Student: The target is a histidinol phosphatase-like PHP family hydrolase from Pseudomonadota.

Target sequence: MLLDRSRLPVVFIRTDADAETSINDQIEALLEERRPFVLVTDHAPDDHEDETQEERKERALFFKKIKDRMRAYCRGMIVIDGGNLIEAVS

Starting binder sequence: DILEELKKILKKFIEKLEKAEDFDEREEVVIEVLKELLKLLEENKEKPIKGIKVMFFGPDDDMYFVRINSNYKIKFYNDDGKEVVVKP

A model of the two together, with the target as the first chain:
Amino acid sequence: MLLDRSRLPVVFIRTDADAETSINDQIEALLEERRPFVLVTDHAPDDHEDETQEERKERALFFKKIKDRMRAYCRGMIVIDGGNLIEAVS
Amino acid sequence: DILEELKKILKKFIEKLEKAEDFDEREEVVIEVLKELLKLLEENKEKPIKGIKVMFFGPDDDMYFVRINSNYKIKFYNDDGKEVVVKP
Repeated sequence: MLLDRSRLPVVFIRTDADAETSINDQIEALLEERRPFVLVTDHAPDDHEDETQEERKERALFFKKIKDRMRAYCRGMIVIDGGNLIEAVS
Repeated sequence: DILEELKKILKKFIEKLEKAEDFDEREEVVIEVLKELLKLLEENKEKPIKGIKVMFFGPDDDMYFVRINSNYKIKFYNDDGKEVVVKP
């Protein structure tokens, strides 16, 4: 997964590309810029329904760690179900 | 270019959220942007979409999701994915 910052303040979450760092590390790096942003993805949020209890706990701990910074800078996360939004960037 | 129109809508969303003074105003802004996004995508895509979901912070720093489906029905969910009623 890759955070695509080419359209700031709109940040796309891409599942068709990878970065050398984890998505969590990329989110922390984005937050360190201390600028408002919105996350956009076409990846279904219902993937959380398939999480194991351990995976959910790890996700919850990460969000707890970054919660104040997300509140300060992230204005929202937009999920478009059934869209082709991210295909246009190649 | 649908991506440029999307960026314009989301820039306005950011600005309106920064000016919102309470939860009711935030909720109204989120619902407005959901309707604008749904309209844009339906006007510019031949394929149907199932819906649009927006995460935002509610009262007491809880995270909520608001979804609008293709029938313009709006529902709220908590971060466990369970439908909830959100009150100020």

Tutor: All structures and outcomes here are computed, and only experiments could confirm them.

Student: The first mutant changes Leu17 to Met in the binder's first helix. The starting design has no reliable pose, so the leucine has no contacts to speak of. What happens?

Tutor: The calculation strongly favors it, and it becomes the baseline. The binder now takes a defined position, with Met17 just grazing target Arg75. So faint a contact doesn't explain so large a gain. The flexible methionine may help the helix settle against the rest of the binder.

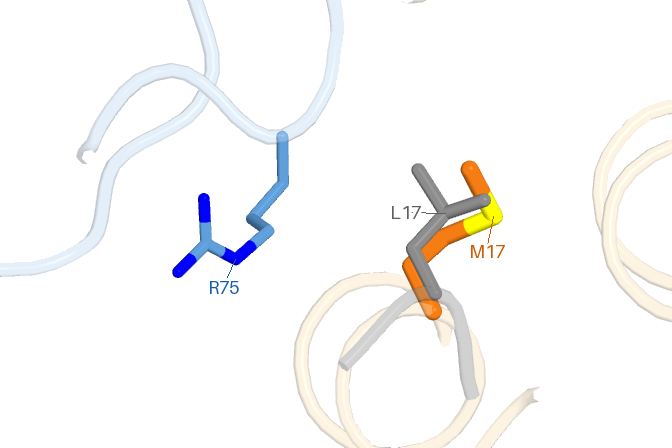
Leu17 to Met beside target Arg75, with the old side chain gray, the new one orange and target residues blue. Dashes in these pictures mark polar contacts in a single prediction; the discussion ignores those that don't recur across predictions.

Student: In the same helix, Phe13 rests against target Val38 and Arg75. What about Phe13 to Ile?

Tutor: It is strongly disfavored, and the baseline stays. No dependable pose remains. The broad ring probably spans the valine and the arginine's hydrocarbon stem in a way that a shorter, branched side chain cannot.

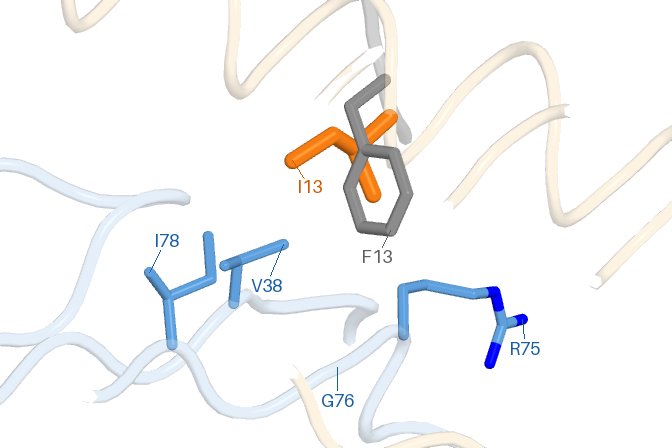
Phe13 to Ile, with target Val38, Arg75, Gly76 and Ile78.

Student: Ile52, on the binder's first strand, lies against target Ile80. How does Ile52 to Met fare?

Tutor: The calculation disfavors it by a wide margin. Met52 still meets Ile80, but binder Leu10 loses target Ile78, while binder Met17, Lys50 and Val54 settle against target Arg75, Gly82 and Ile78, respectively. The longer side chain may shift how the binder sits, and new contacts need not mean a better fit.

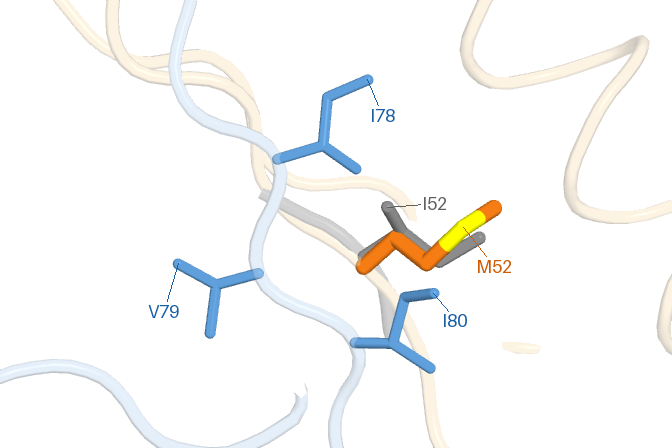
Ile52 to Met, with target Ile78, Val79 and Ile80.

Student: And Ile52 to Val, at that same contact with target Ile80?

Tutor: That is neither favored nor disfavored, so isoleucine stays. Val52 only brushes target Ile78 and Val79. Valine and isoleucine both branch near the backbone, which suits a strand, and that shape may matter more than touching Ile80.

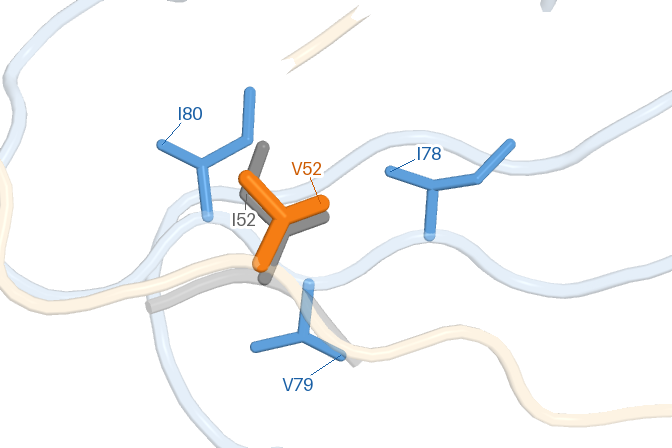
Ile52 to Val, with target Ile78, Val79 and Ile80.

Student: Leu3, near the start of the binder's first helix, contacts target Arg7, Phe12 and Val89. What does Leu3 to Tyr do?

Tutor: The calculation has no real preference, and leucine remains. Tyr3 keeps target Arg7 and Val89, trades Phe12 for Ala88, and hydrogen-bonds to the Val89 backbone. The gains and the loss plausibly cancel.

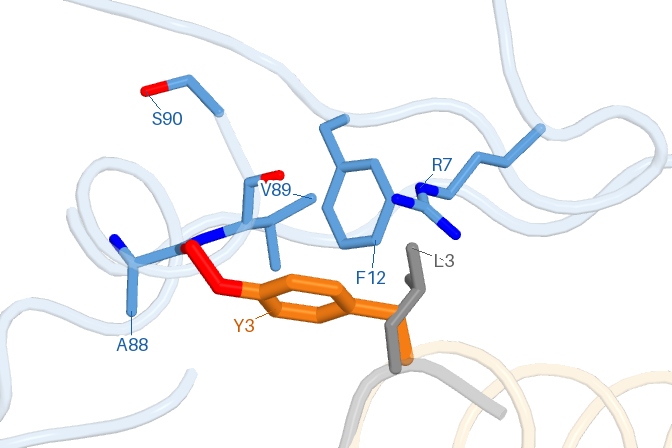
Leu3 to Tyr, with target Arg7, Phe12, Ala88 and Val89.

Student: In the binder's second helix, Leu37 leans on target Ile78. What comes of Leu37 to Lys?

Tutor: This mutant is heavily disfavored. The binder can no longer be placed with confidence. Burying a charge beside a hydrophobic side chain is costly, and the lysine might also disturb the binder's own core.

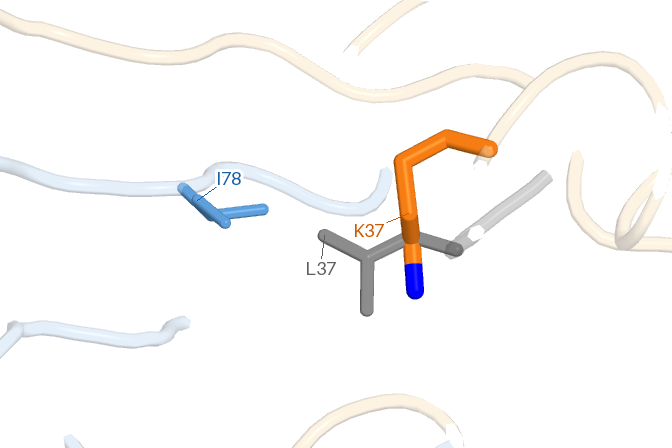
Leu37 to Lys, with target Ile78.

Student: Phe56, on the binder's first strand, makes only glancing contact with target Arg75. How about Phe56 to Glu?

Tutor: The calculation strongly disfavors it. One might expect a salt bridge to the arginine, but no reliable pose emerges. The ring's slight target contact can't account for that, so perhaps it supports the binder's fold.

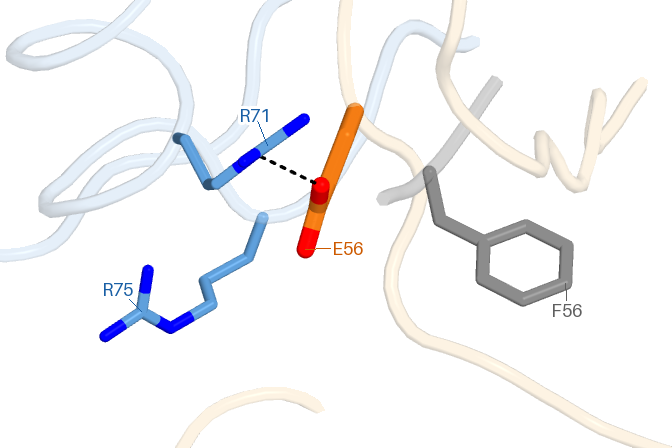
Phe56 to Glu, with target Arg71 and Arg75.

Student: Its neighbor Phe57 sits against Lys67, Met70 and Arg71 on a target helix. What if we change Phe57 to Met?

Tutor: That is disfavored. Met57 keeps target Lys67 and Arg71 but loses Met70, and binder Asp61 no longer packs against Arg71. Binder Met17 gains firmer contact with target Arg75. A slender chain probably covers this helical patch less well than a flat ring.

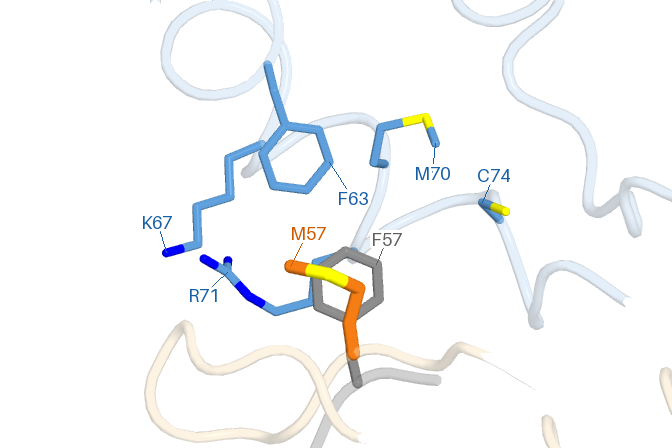
Phe57 to Met, with target Phe63, Lys67, Met70 and Arg71.

Student: Lys7, in the binder's first helix, lightly touches target Arg7 and Val10. What is the result of Lys7 to Val?

Tutor: It is favored by the calculation and joins Met17 in the baseline. Val7 nestles against target Arg7, which also forms a salt bridge with binder Glu4. Binder Met17 presses on target Arg75, while binder Lys53 loses its packing with target Val79. Removing a positive charge likely lets Arg7 lie closer to the helix.

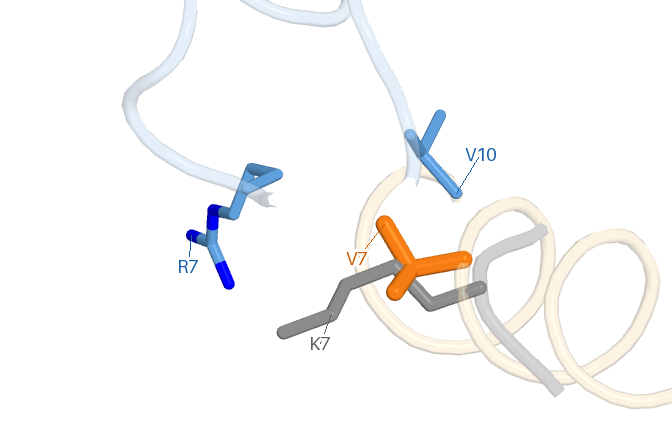
Lys7 to Val, with target Arg7 and Val10.

Student: Pro59 lies in a binder loop and has no consistent contact with the target. What about Pro59 to Leu?

Tutor: It is strongly disfavored. Leu59 has no consistent contact either, yet the interface shifts. Binder Leu3 and Val7 lose target Arg7, and binder Leu6 loses target Phe12, while binder Val7, Ile14 and Phe57 pick up target Phe12, Pro36 and Cys74, respectively. Proline restricts the backbone, so it may hold the loop in a shape that positions the rest.

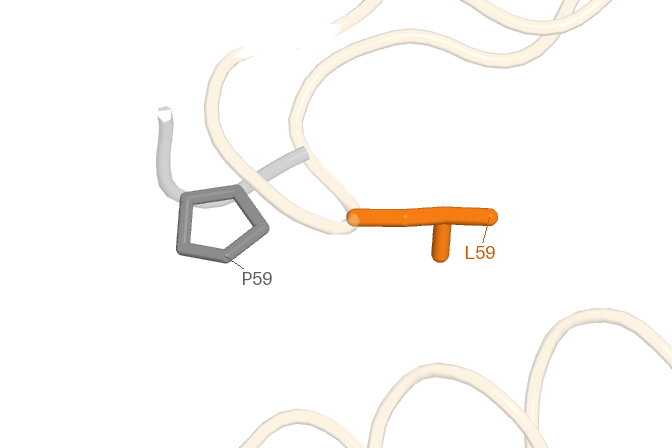
Pro59 to Leu, with the old binder laid onto the new pose and no target residue near enough to draw.

Student: Ile14, in the binder's first helix, touches target Pro9, Phe37, Val38 and Arg75. How does Ile14 to Val compare?

Tutor: It comes out about level, so isoleucine is kept. Val14 contacts target Pro9, Pro36 and Val38, and binder Leu10 loses target Val38 and Ile78. The patch seems to accept a smaller hydrophobic residue despite those losses.

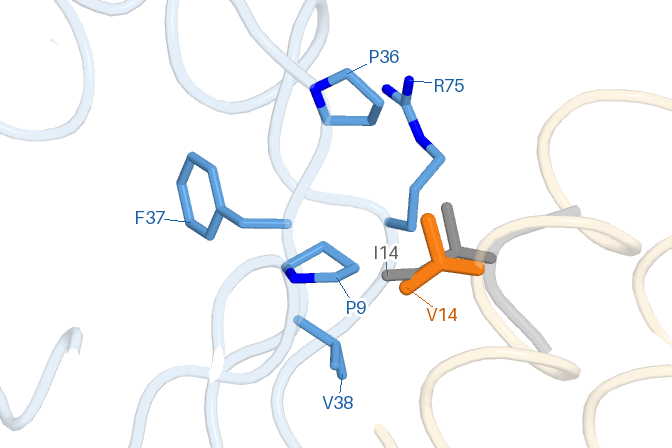
Ile14 to Val, with target Pro9, Pro36, Phe37, Val38 and Arg75.

Student: Ile49, in a binder loop, rests on target Gly82. What follows from Ile49 to Val?

Tutor: The calculation favors neither, and the baseline is unchanged. Val49 rests on target Ile80 instead, apparently an even exchange.

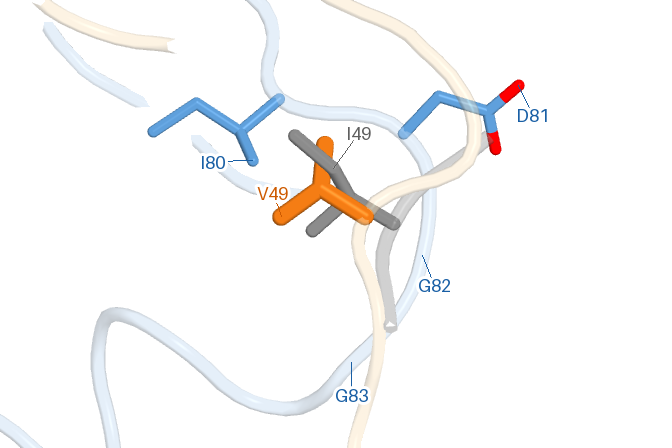
Ile49 to Val, with target Ile80, Asp81, Gly82 and Gly83.

Student: Back at the binder residue among target Pro9, Phe37, Val38 and Arg75, what about Ile14 to Glu?

Tutor: The calculation disfavors it. Glu14 lies against target Pro9, Val38 and Arg75 without forming a salt bridge. Among other shifts, binder Leu10 loses Val38, and binder Phe13 moves from Arg75 to target Gly76 and Ile78. Since valine is tolerated, the likely problem is a charge in a largely nonpolar spot.

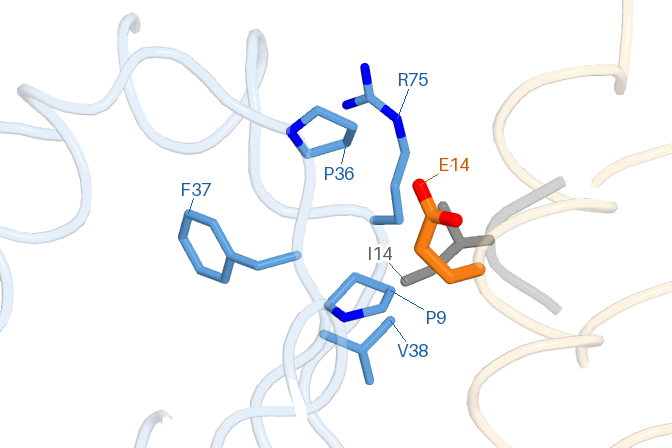
Ile14 to Glu, with target Pro9, Pro36, Phe37, Val38 and Arg75.

Student: One turn along, binder Glu18 touches target Pro36 and forms a salt bridge with target Arg75. What does Glu18 to Ser do?

Tutor: It makes little difference, and glutamate stays. Ser18 hydrogen-bonds to Arg75, and binder Lys53 regains its packing with target Val79. The hydrogen bond may be enough, since salt bridges open to water often contribute little.

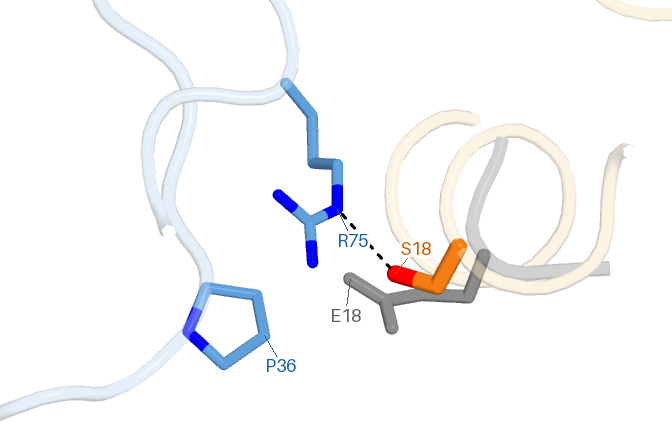
Glu18 to Ser, with target Pro36 and Arg75.

Student: Returning to the binder strand position against target Ile80, how does Ile52 to Trp do?

Tutor: This edit is disfavored. Trp52 reaches both Ile78 and Ile80 on the target, but contacts along the binder's first helix rearrange. Its Leu3, Leu6 and Ile14 lose target Arg7, Phe12 and Arg75, respectively, although Val7 and Ile14 find new partners. As with methionine, a longer side chain may nudge the binder out of position.

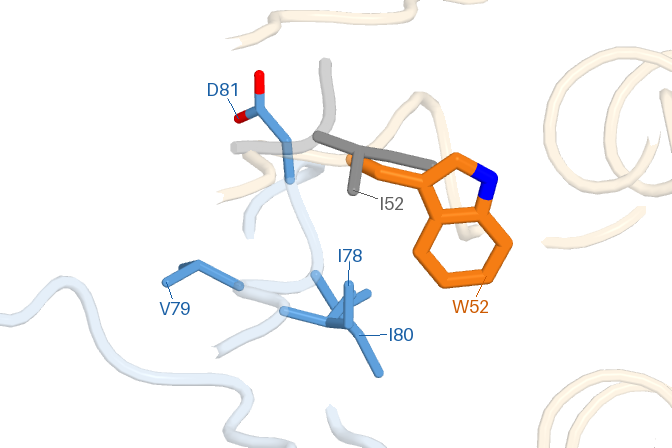
Ile52 to Trp, with target Ile78, Val79, Ile80 and Asp81.

Student: Met63, on the binder's second strand, meets target Phe63. What happens with Met63 to Tyr?

Tutor: The calculation is about indifferent, so the edit isn't kept. Tyr63 meets the same target ring, and pairing aromatics seems to add nothing.

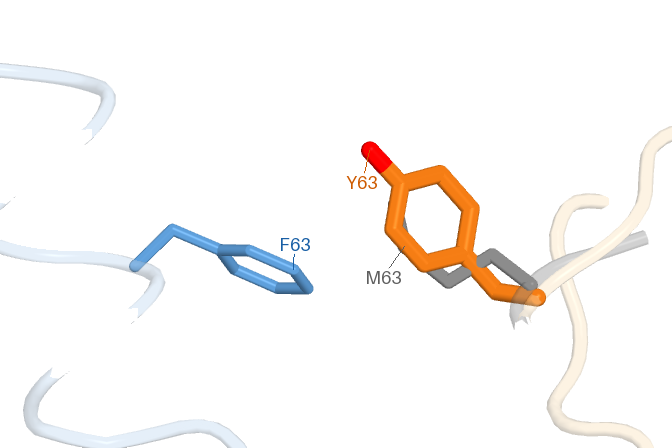
Met63 to Tyr, with target Phe63.

Student: And Met63 to Phe, facing that same target Phe63?

Tutor: It too is neither favored nor disfavored, and methionine stays. The contact persists, suggesting that any of these sizable side chains can supply it, with or without a hydroxyl.

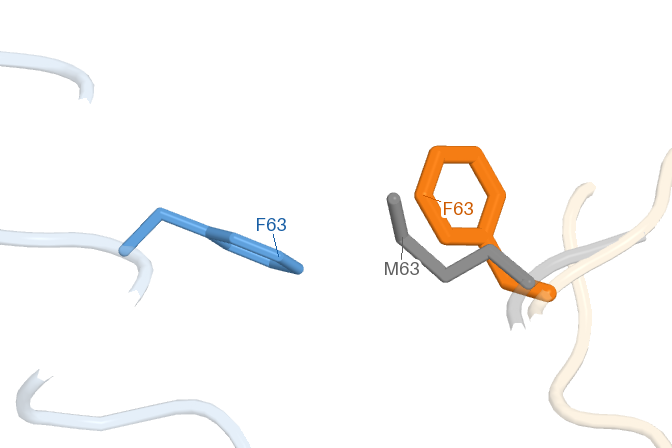
Met63 to Phe, with target Phe63.

Student: Lys53, on the binder's first strand, shares a backbone hydrogen bond with target Val79. What about Lys53 to Val?

Tutor: The result is essentially a tie, so lysine remains. Val53 keeps the bond, and binder Arg67 gains packing against target Asp81. A bond between backbones needs no particular side chain, which probably explains the tolerance.

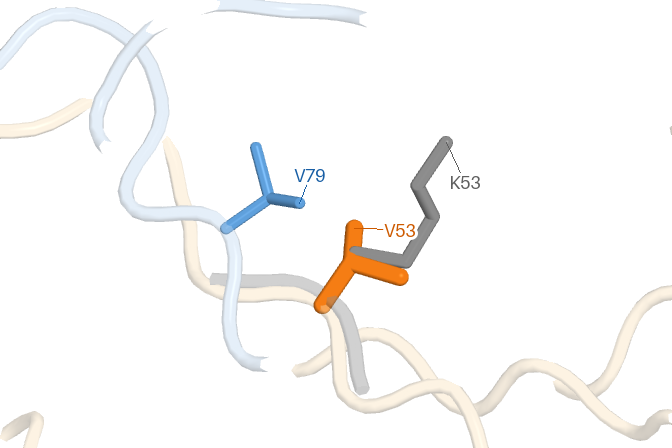
Lys53 to Val, with target Val79.

Student: Which design is best overall?

Tutor: The one carrying Leu17 to Met and Lys7 to Val. The calculation strongly favors it over the start and predicts its interface with confidence.

Final binder sequence: DILEELVKILKKFIEKMEKAEDFDEREEVVIEVLKELLKLLEENKEKPIKGIKVMFFGPDDDMYFVRINSNYKIKFYNDDGKEVVVKP

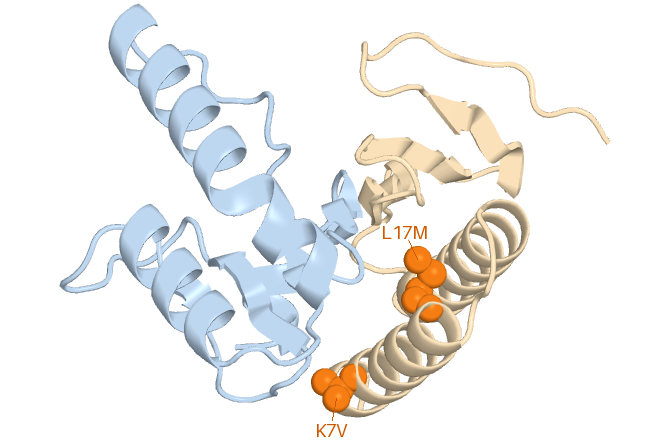
The final complex, with the target pale blue, the binder pale orange and the edited side chains Val7 and Met17 as orange spheres.

Student: So what does this target want from a binder?

Tutor: The predictions favor a hydrophobic helix face beside a pairing strand. Binder Leu3, Leu6, Leu10, Phe13 and Ile14 cover the target surface around Pro9, Phe12, Val38 and Ile78. On that helix, they favor a ring at 13, a nonpolar residue at 14, methionine over leucine at 17, and valine over lysine at 7. Binder Glu4 and Glu18 pair with target Arg7 and Arg75, though serine also serves at 18.

The binder's first strand makes backbone hydrogen bonds to target Met77, Val79 and Asp81. Here the predictions favor compact, branched isoleucine or valine at 52, and phenylalanine at 57 against the target helix. Binder positions 3, 49, 53 and 63 tolerate the alternatives tried.

They disfavor the charges tried at binder positions 14, 37 and 56, longer side chains at 52, and leucine in place of Pro59. Even residues with little or no target contact can matter greatly to predicted binding, probably by holding the binder in shape.